Engineer: The target is a putative bacterial transcriptional regulator of the XRE family: MMAYANKAFDAFTVKLGRKIQELREAKGYSQEKLAYLSDLDRVSIGYIEQGRRSPKLSTLFVLAKQLDVSVADFFTGL

The starting nanobody is: EVQLVESGGGVVQPGGSLRLSCVASRISISDNYMAWYRQTPGNQRDWLATIMDDGTKNYADSVKGRFTVSRDNAKNTVYLQMNSLRPEDTALYYCRDLLHDYWGQGTLVTVSS

In silico complex, binder last:
Amino acid sequence: MMAYANKAFDAFTVKLGRKIQELREAKGYSQEKLAYLSDLDRVSIGYIEQGRRSPKLSTLFVLAKQLDVSVADFFTGL
Amino acid sequence: EVQLVESGGGVVQPGGSLRLSCVASRISISDNYMAWYRQTPGNQRDWLATIMDDGTKNYADSVKGRFTVSRDNAKNTVYLQMNSLRPEDTALYYCRDLLHDYWGQGTLVTVSS
């Protein structure tokens, strides 16, 4: 049985955003602080964490650097 | 297989204290971000505290000053010391390896008079 791609993608994006949020909180950063460190606006961080925007791979690389994790760490458990 | 086993939950009066333990197997807690969460029925799990691989500790505002996360690397065990407990702290408490997304089964804490 094939999963419906839109439903699967939406669920994946929500989980990814939640993982980014959890890692940011673990570092003690606000959304504003992470946005500043990553040269992104805070609204973008909020949308990404809510799963309302899927981040580009380049965005994930910047976030991983600022959160002191690997890009792979964003996807563990997804 | 990786296992996280929480213990130390129980029934305690308001103002009381409990210390939760999380024993890990098949992973090294000192190489990971270890975190505590709690969950009430019908709600998502709420983050409480993290102890990072370098020993840095971070807390949610709701528990800052009352809860302390710590670890004993020799016993591969993470602790949550909970002081000044309130009825709203009643929940199922979970240990998590945040980087690899492993969860324990939870230990129940009930705060009631």

How does it sit?

Analyst: Numbering each chain sequentially, the binder's CDR1 Tyr33 rests on target Val69, and framework Trp47 on Glu25. In CDR2, Thr50, Met52 and Asn58 meet target Ala26 and Lys27. In CDR3, Arg96 pairs with target Glu22, Leu98 lies against that same helix, and Leu99 and Asp101 reach Thr76 and Gly77. All structures and binding effects here are computed estimates, awaiting experimental confirmation.

Engineer: What's the binding verdict on the replacement Y33H?

Analyst: Unfavorable: weaker predicted binding. Tyrosine covers target Val69, while the histidine candidate has no reliable pose. A more polar ring may suit that hydrophobic neighbor poorly.

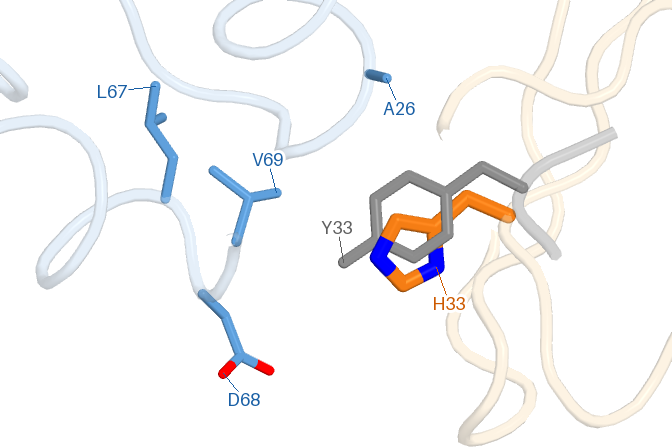
Y33H near target Ala26, Leu67, Asp68 and Val69, with the old side chain gray, the new orange and target residues blue. Here and below, any dashes link polar atoms that lie close in one sampled model; some don't hold up in repeat predictions, and the text doesn't count them.

Engineer: Which direction does affinity move with R96D?

Analyst: Downward, in the prediction. Arginine forms a salt bridge with target Glu22, despite nearby Lys19. Aspartate yields no dependable pose, plausibly because it sets acid against acid.

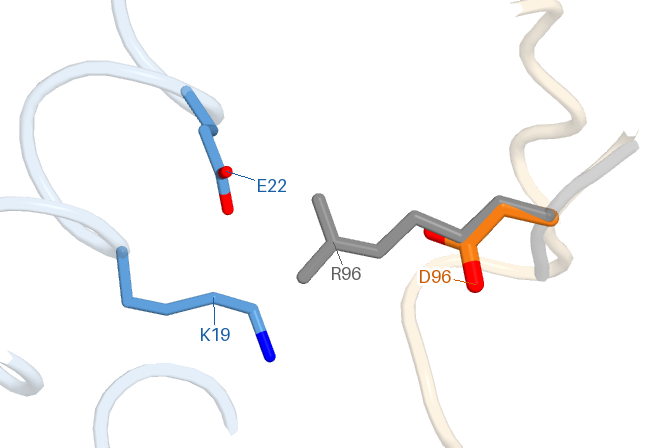
R96D laid onto the earlier pose, with target Lys19 and Glu22.

Engineer: Which binds more tightly, R96Y or the reference, our best design so far?

Analyst: The reference is predicted to. Tyrosine gives up the charge that pairs with target Glu22, and this candidate's placement is uncertain.

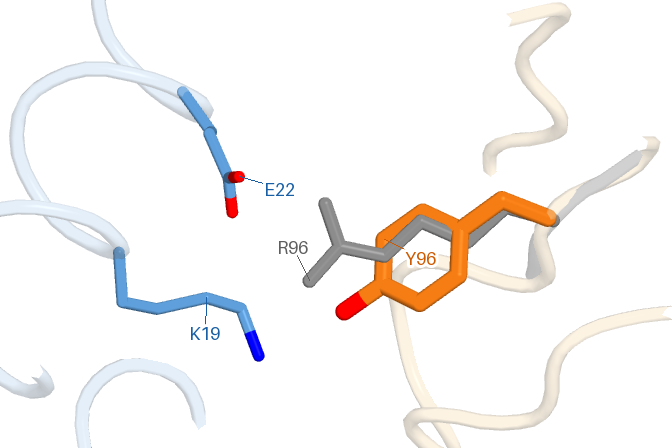
R96Y laid onto the earlier pose, with target Lys19 and Glu22.

Engineer: Is N58H favorable?

Analyst: No, modelled binding weakens. Asparagine hydrogen-bonds to the backbone of target Ala26. With histidine no clear pose emerges; its ring may not reproduce the amide's geometry.

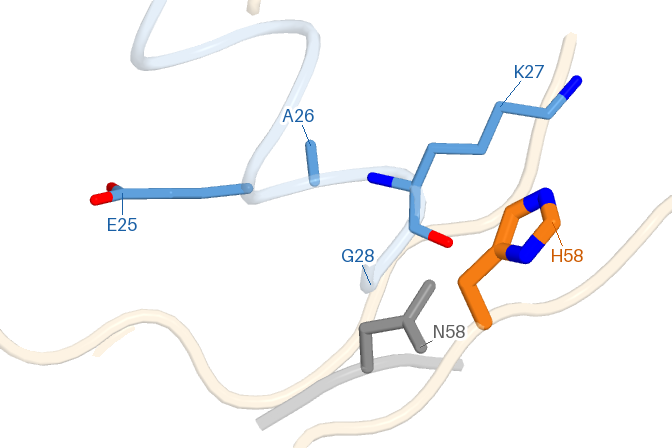
N58H beside target Glu25, Ala26, Lys27 and Gly28.

Engineer: What's the verdict on D101F?

Analyst: Weaker predicted binding. Aspartate lies against target Gly77, and phenylalanine leaves the pose unresolved, perhaps through added bulk or lost charge. The starting design remains the reference.

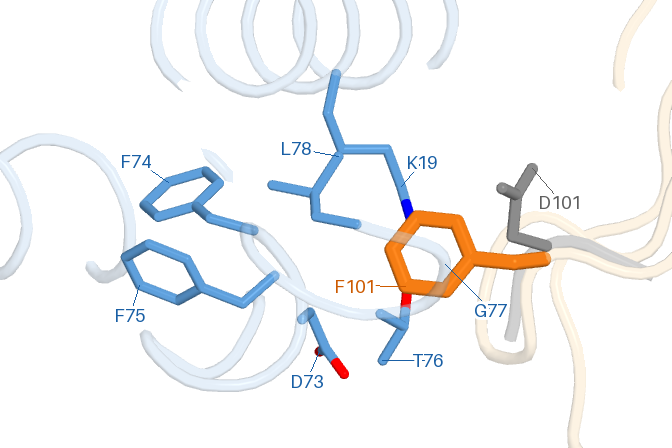
D101F laid onto the earlier pose, with target Lys19 and Asp73 through Leu78.

Engineer: Where does affinity go with D54S?

Analyst: Upward, as computed, so this becomes the reference. Neither CDR2 side chain holds a steady contact, but the pose shifts. Binder Tyr33 gains packing and a hydrogen bond with target Asp73, Trp47 reaches Gly28, and Arg96 escapes Lys19's like charge. Binder Met52 loses Lys27, and Asn58 its backbone bond. Shedding negative charge may ease the approach to the target's acidic Asp68 and Asp73.

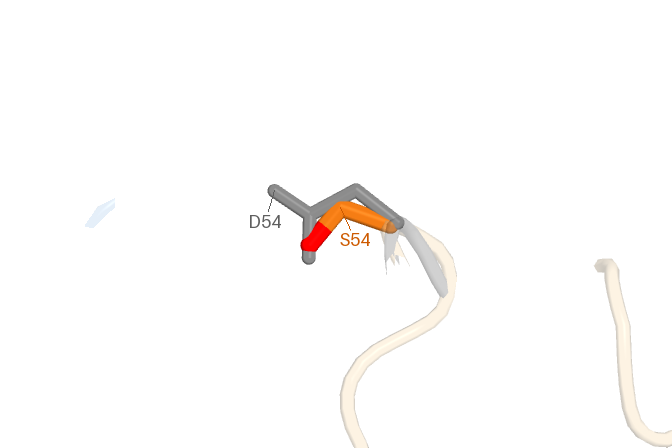
D54S with the old binder laid onto the new pose, and no target residue close enough to draw.

Engineer: Compare D53K with the reference: which binds more tightly?

Analyst: D53K, by a large predicted margin, and it is carried forward. Aspartate has no steady partner, and lysine only grazes target Asp73, but reversing the charge probably suits this acidic patch. Binder Met52 gains Lys27 and Asp68, Trp47 trades Glu25 for Lys27, and Tyr33 and Leu99 lose Leu23.

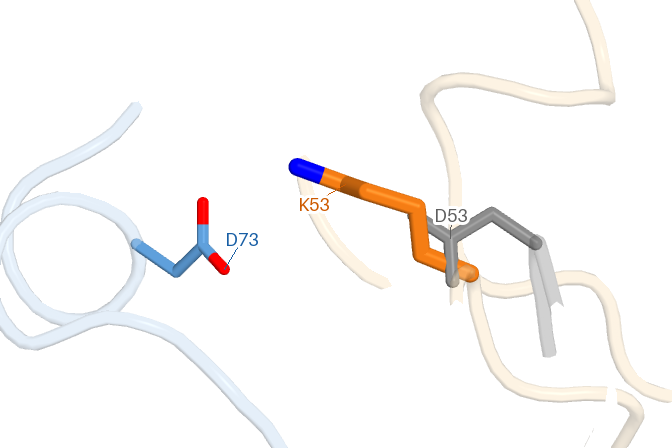
D53K beside target Asp73.

Engineer: Is L98I a favorable change?

Analyst: It is predicted to be neutral, so leucine stays. Leucine sits against target Leu23 and Ala26; isoleucine merely brushes those and Glu22. Binder Leu99 picks up Leu23, which may compensate.

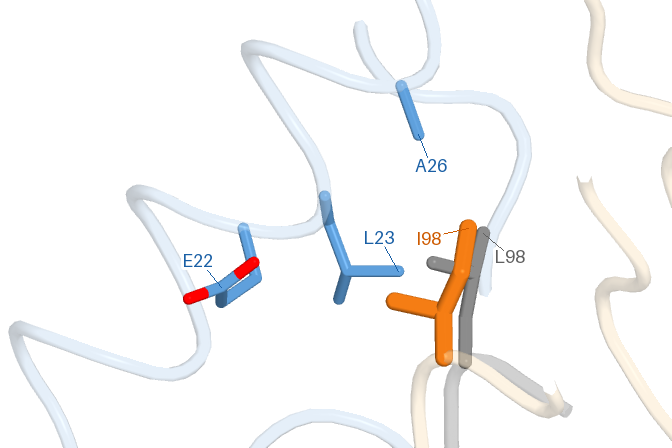
L98I with target Glu22, Leu23 and Ala26.

Engineer: What's the verdict on R96Y in this background?

Analyst: No real change in predicted binding, and arginine stays. The salt bridge to target Glu22 becomes a hydrogen bond. Target Lys19 gains a backbone hydrogen bond from binder Leu98 and a salt bridge with Asp101, while binder His100 loses Thr76. The same replacement hurt the starting design, so its effect apparently depends on the surrounding interface.

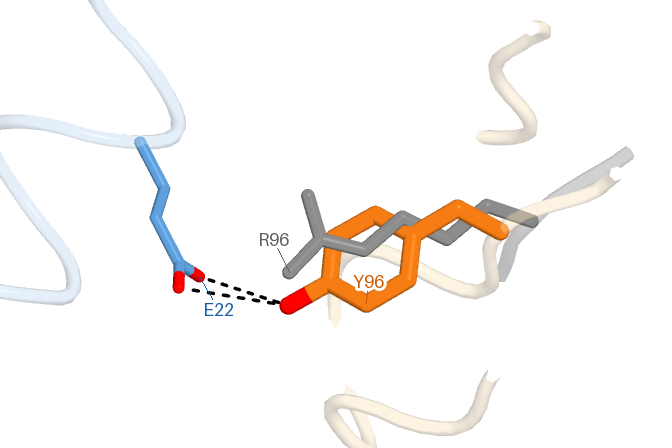
R96Y beside target Glu22.

Engineer: Which way does affinity move with L99D?

Analyst: Sharply downward, by prediction. Leucine lies against target Asp73 and Thr76, its backbone hydrogen-bonding to Lys19. Aspartate gives no trustworthy pose, probably because it removes hydrophobic surface and puts negative charge beside Asp73.

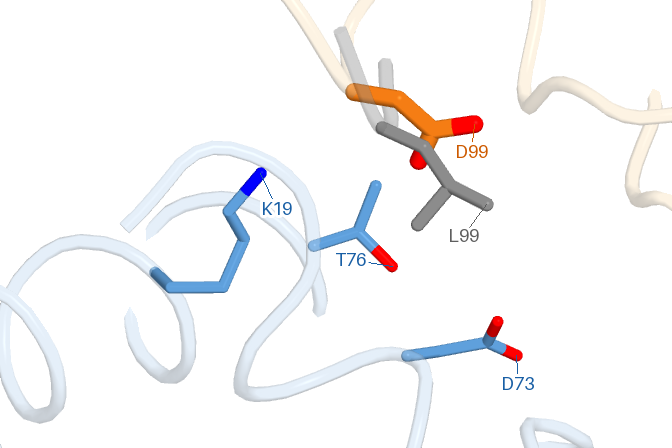
L99D with target Lys19, Asp73 and Thr76.

Engineer: Which is tighter, N58I or the reference?

Analyst: The reference, by far, in the model. Both side chains rest on target Lys27, though binder Trp47 loses its contact there. That hardly explains so large a drop.

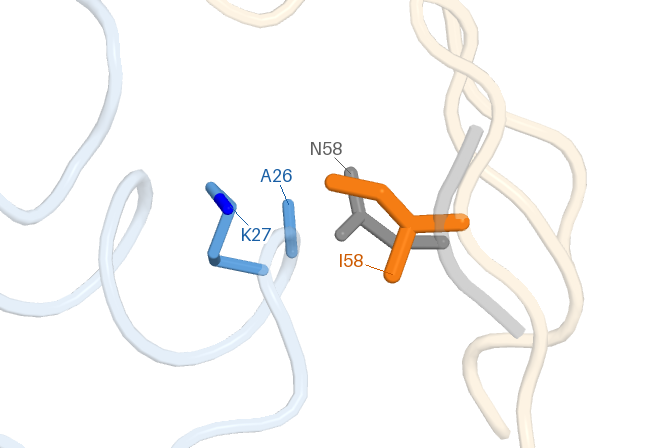
N58I beside target Ala26 and Lys27.

Engineer: Does S54P favor binding?

Analyst: No, predicted binding is much weaker. In the current reference, serine hydrogen-bonds to target Asp68. Proline has no donor, makes no steady contact and may constrain the loop. Binder Trp47 also loses Lys27.

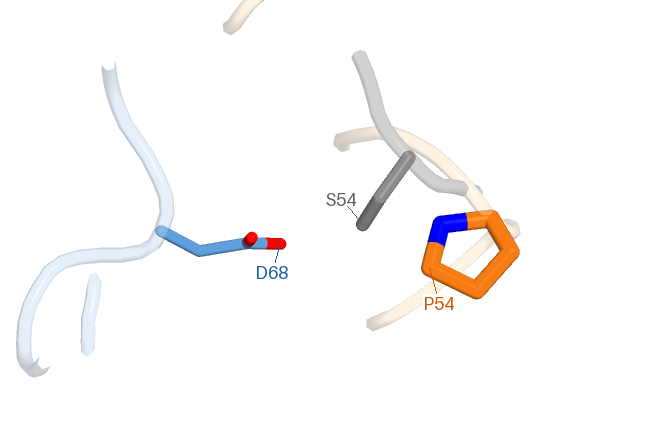
S54P near target Asp68.

Engineer: What's the verdict on L98G?

Analyst: Far weaker computed binding. Glycine removes the side chain covering target Leu23 and Ala26, and no convincing pose remains. It may also loosen CDR3.

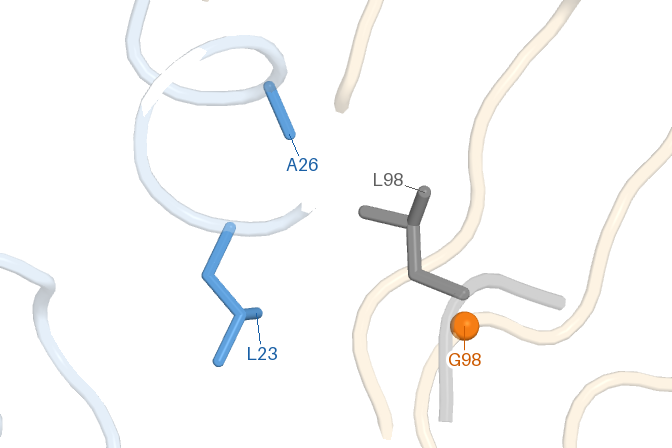
L98G with target Leu23 and Ala26.

Engineer: And the direction with L98P?

Analyst: Steeply downward in the prediction, with the pose uncertain. Proline probably cannot match leucine's reach toward target Leu23 and Ala26, and it restricts the backbone. With isoleucine tolerated, the position seems to need a sizeable aliphatic side chain.

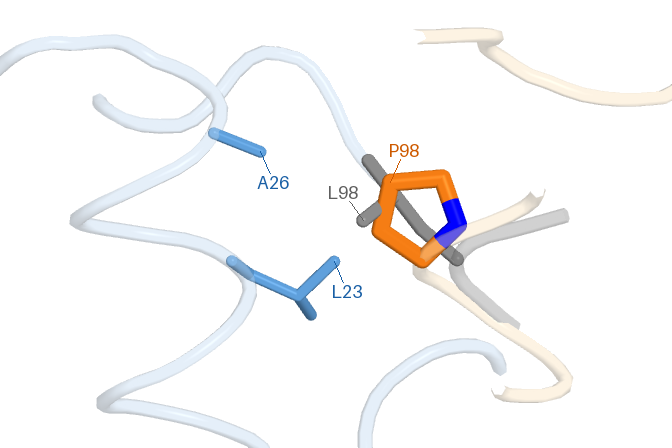
L98P with target Leu23 and Ala26.

Engineer: How does S54I compare with the reference?

Analyst: The reference is expected to bind much more tightly. Isoleucine only skims target Asp68, where serine donates a hydrogen bond. Proline loses that bond too, suggesting the hydroxyl matters.

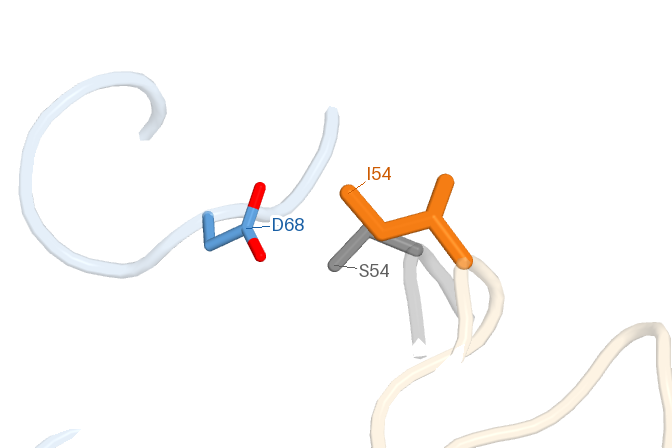
S54I near target Asp68.

Engineer: Is T50N favorable?

Analyst: No, it is predicted to be strongly unfavorable. Threonine both nestles against target Ala26 and hydrogen-bonds to its backbone. Asparagine gives no settled pose; although polar, it may be the wrong shape to do both jobs.

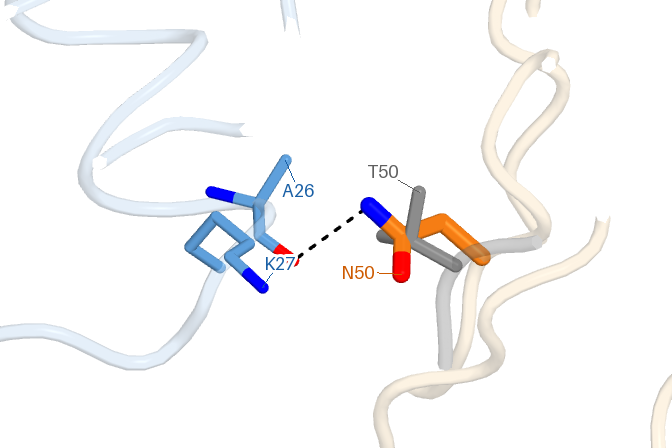
T50N beside target Ala26 and Lys27.

Engineer: What's the verdict on Y33V?

Analyst: Favorable: stronger predicted binding, making it the reference. Tyrosine's contacts with target Val69 and Asp73, hydrogen bond included, give way to valine packing against Leu23. Binder Leu98 trades Ala26 for Glu22, and Trp47 loses Lys27. Given histidine's result in the starting design, hydrophobic fit may matter more here than a ring.

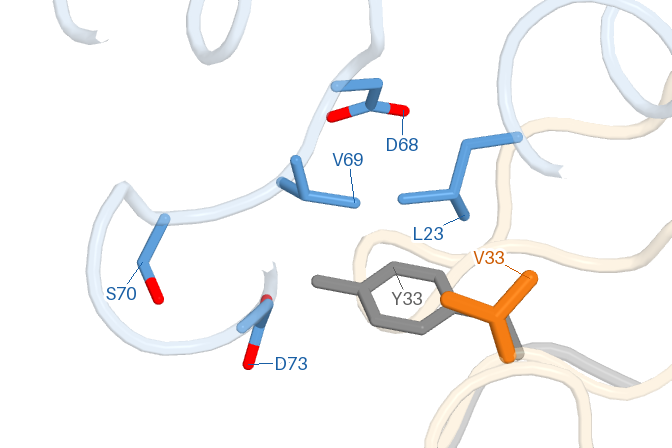
Y33V with target Leu23, Asp68, Val69, Ser70 and Asp73.

Engineer: Where does affinity move with H100R?

Analyst: It stays put in the prediction, so histidine is retained. Both rest against target Thr76, and arginine's charge finds no partner. Binder Leu98 gains Leu23 without evident benefit.

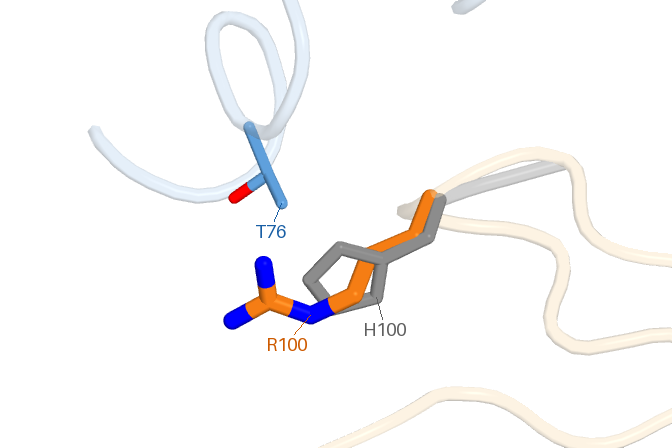
H100R beside target Thr76.

Engineer: Which design is best overall?

Analyst: The one carrying D54S, D53K and Y33V, with a confidently modelled interface and far stronger predicted binding than the start: EVQLVESGGGVVQPGGSLRLSCVASRISISDNVMAWYRQTPGNQRDWLATIMKSGTKNYADSVKGRFTVSRDNAKNTVYLQMNSLRPEDTALYYCRDLLHDYWGQGTLVTVSS

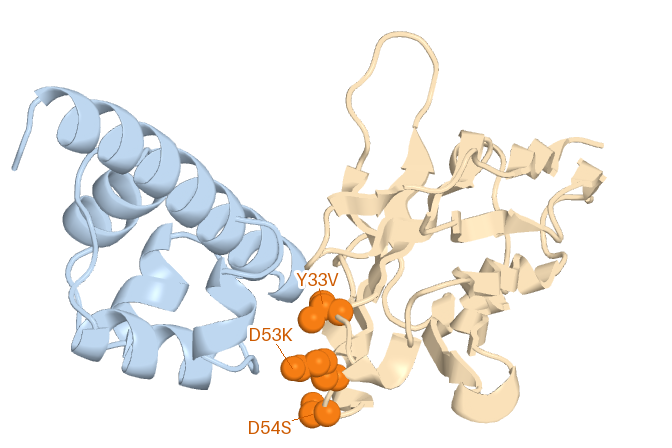
The final complex, target pale blue and binder pale orange, with side chains that differ from the start as orange spheres.

Engineer: What does this target want from a binder?

Analyst: The predictions favor positive charge and hydrogen-bond donors facing its acidic patch. In the final design, binder Lys53 forms a salt bridge with target Asp73, while Ser54 and Thr56 hydrogen-bond to Asp68. Binder Arg96 pairs with target Glu22, though tyrosine can substitute in a suitable background.

They also favor aliphatic side chains along the target's helix: binder Val33 and Leu99 on Leu23, and leucine or isoleucine at 98 by Glu22. Around target Ala26, Lys27 and Gly28, they favor keeping binder Thr50 and Asn58, with Trp47 and Met52 supplying further packing. Binder position 100 accepts histidine or arginine.

They disfavor aspartate at binder positions 53, 54, 96 and 99, glycine or proline at 98, and losing the hydroxyl at 50 or 54. In the starting design, histidine at 33 or 58 and phenylalanine at 101 also weaken predicted binding.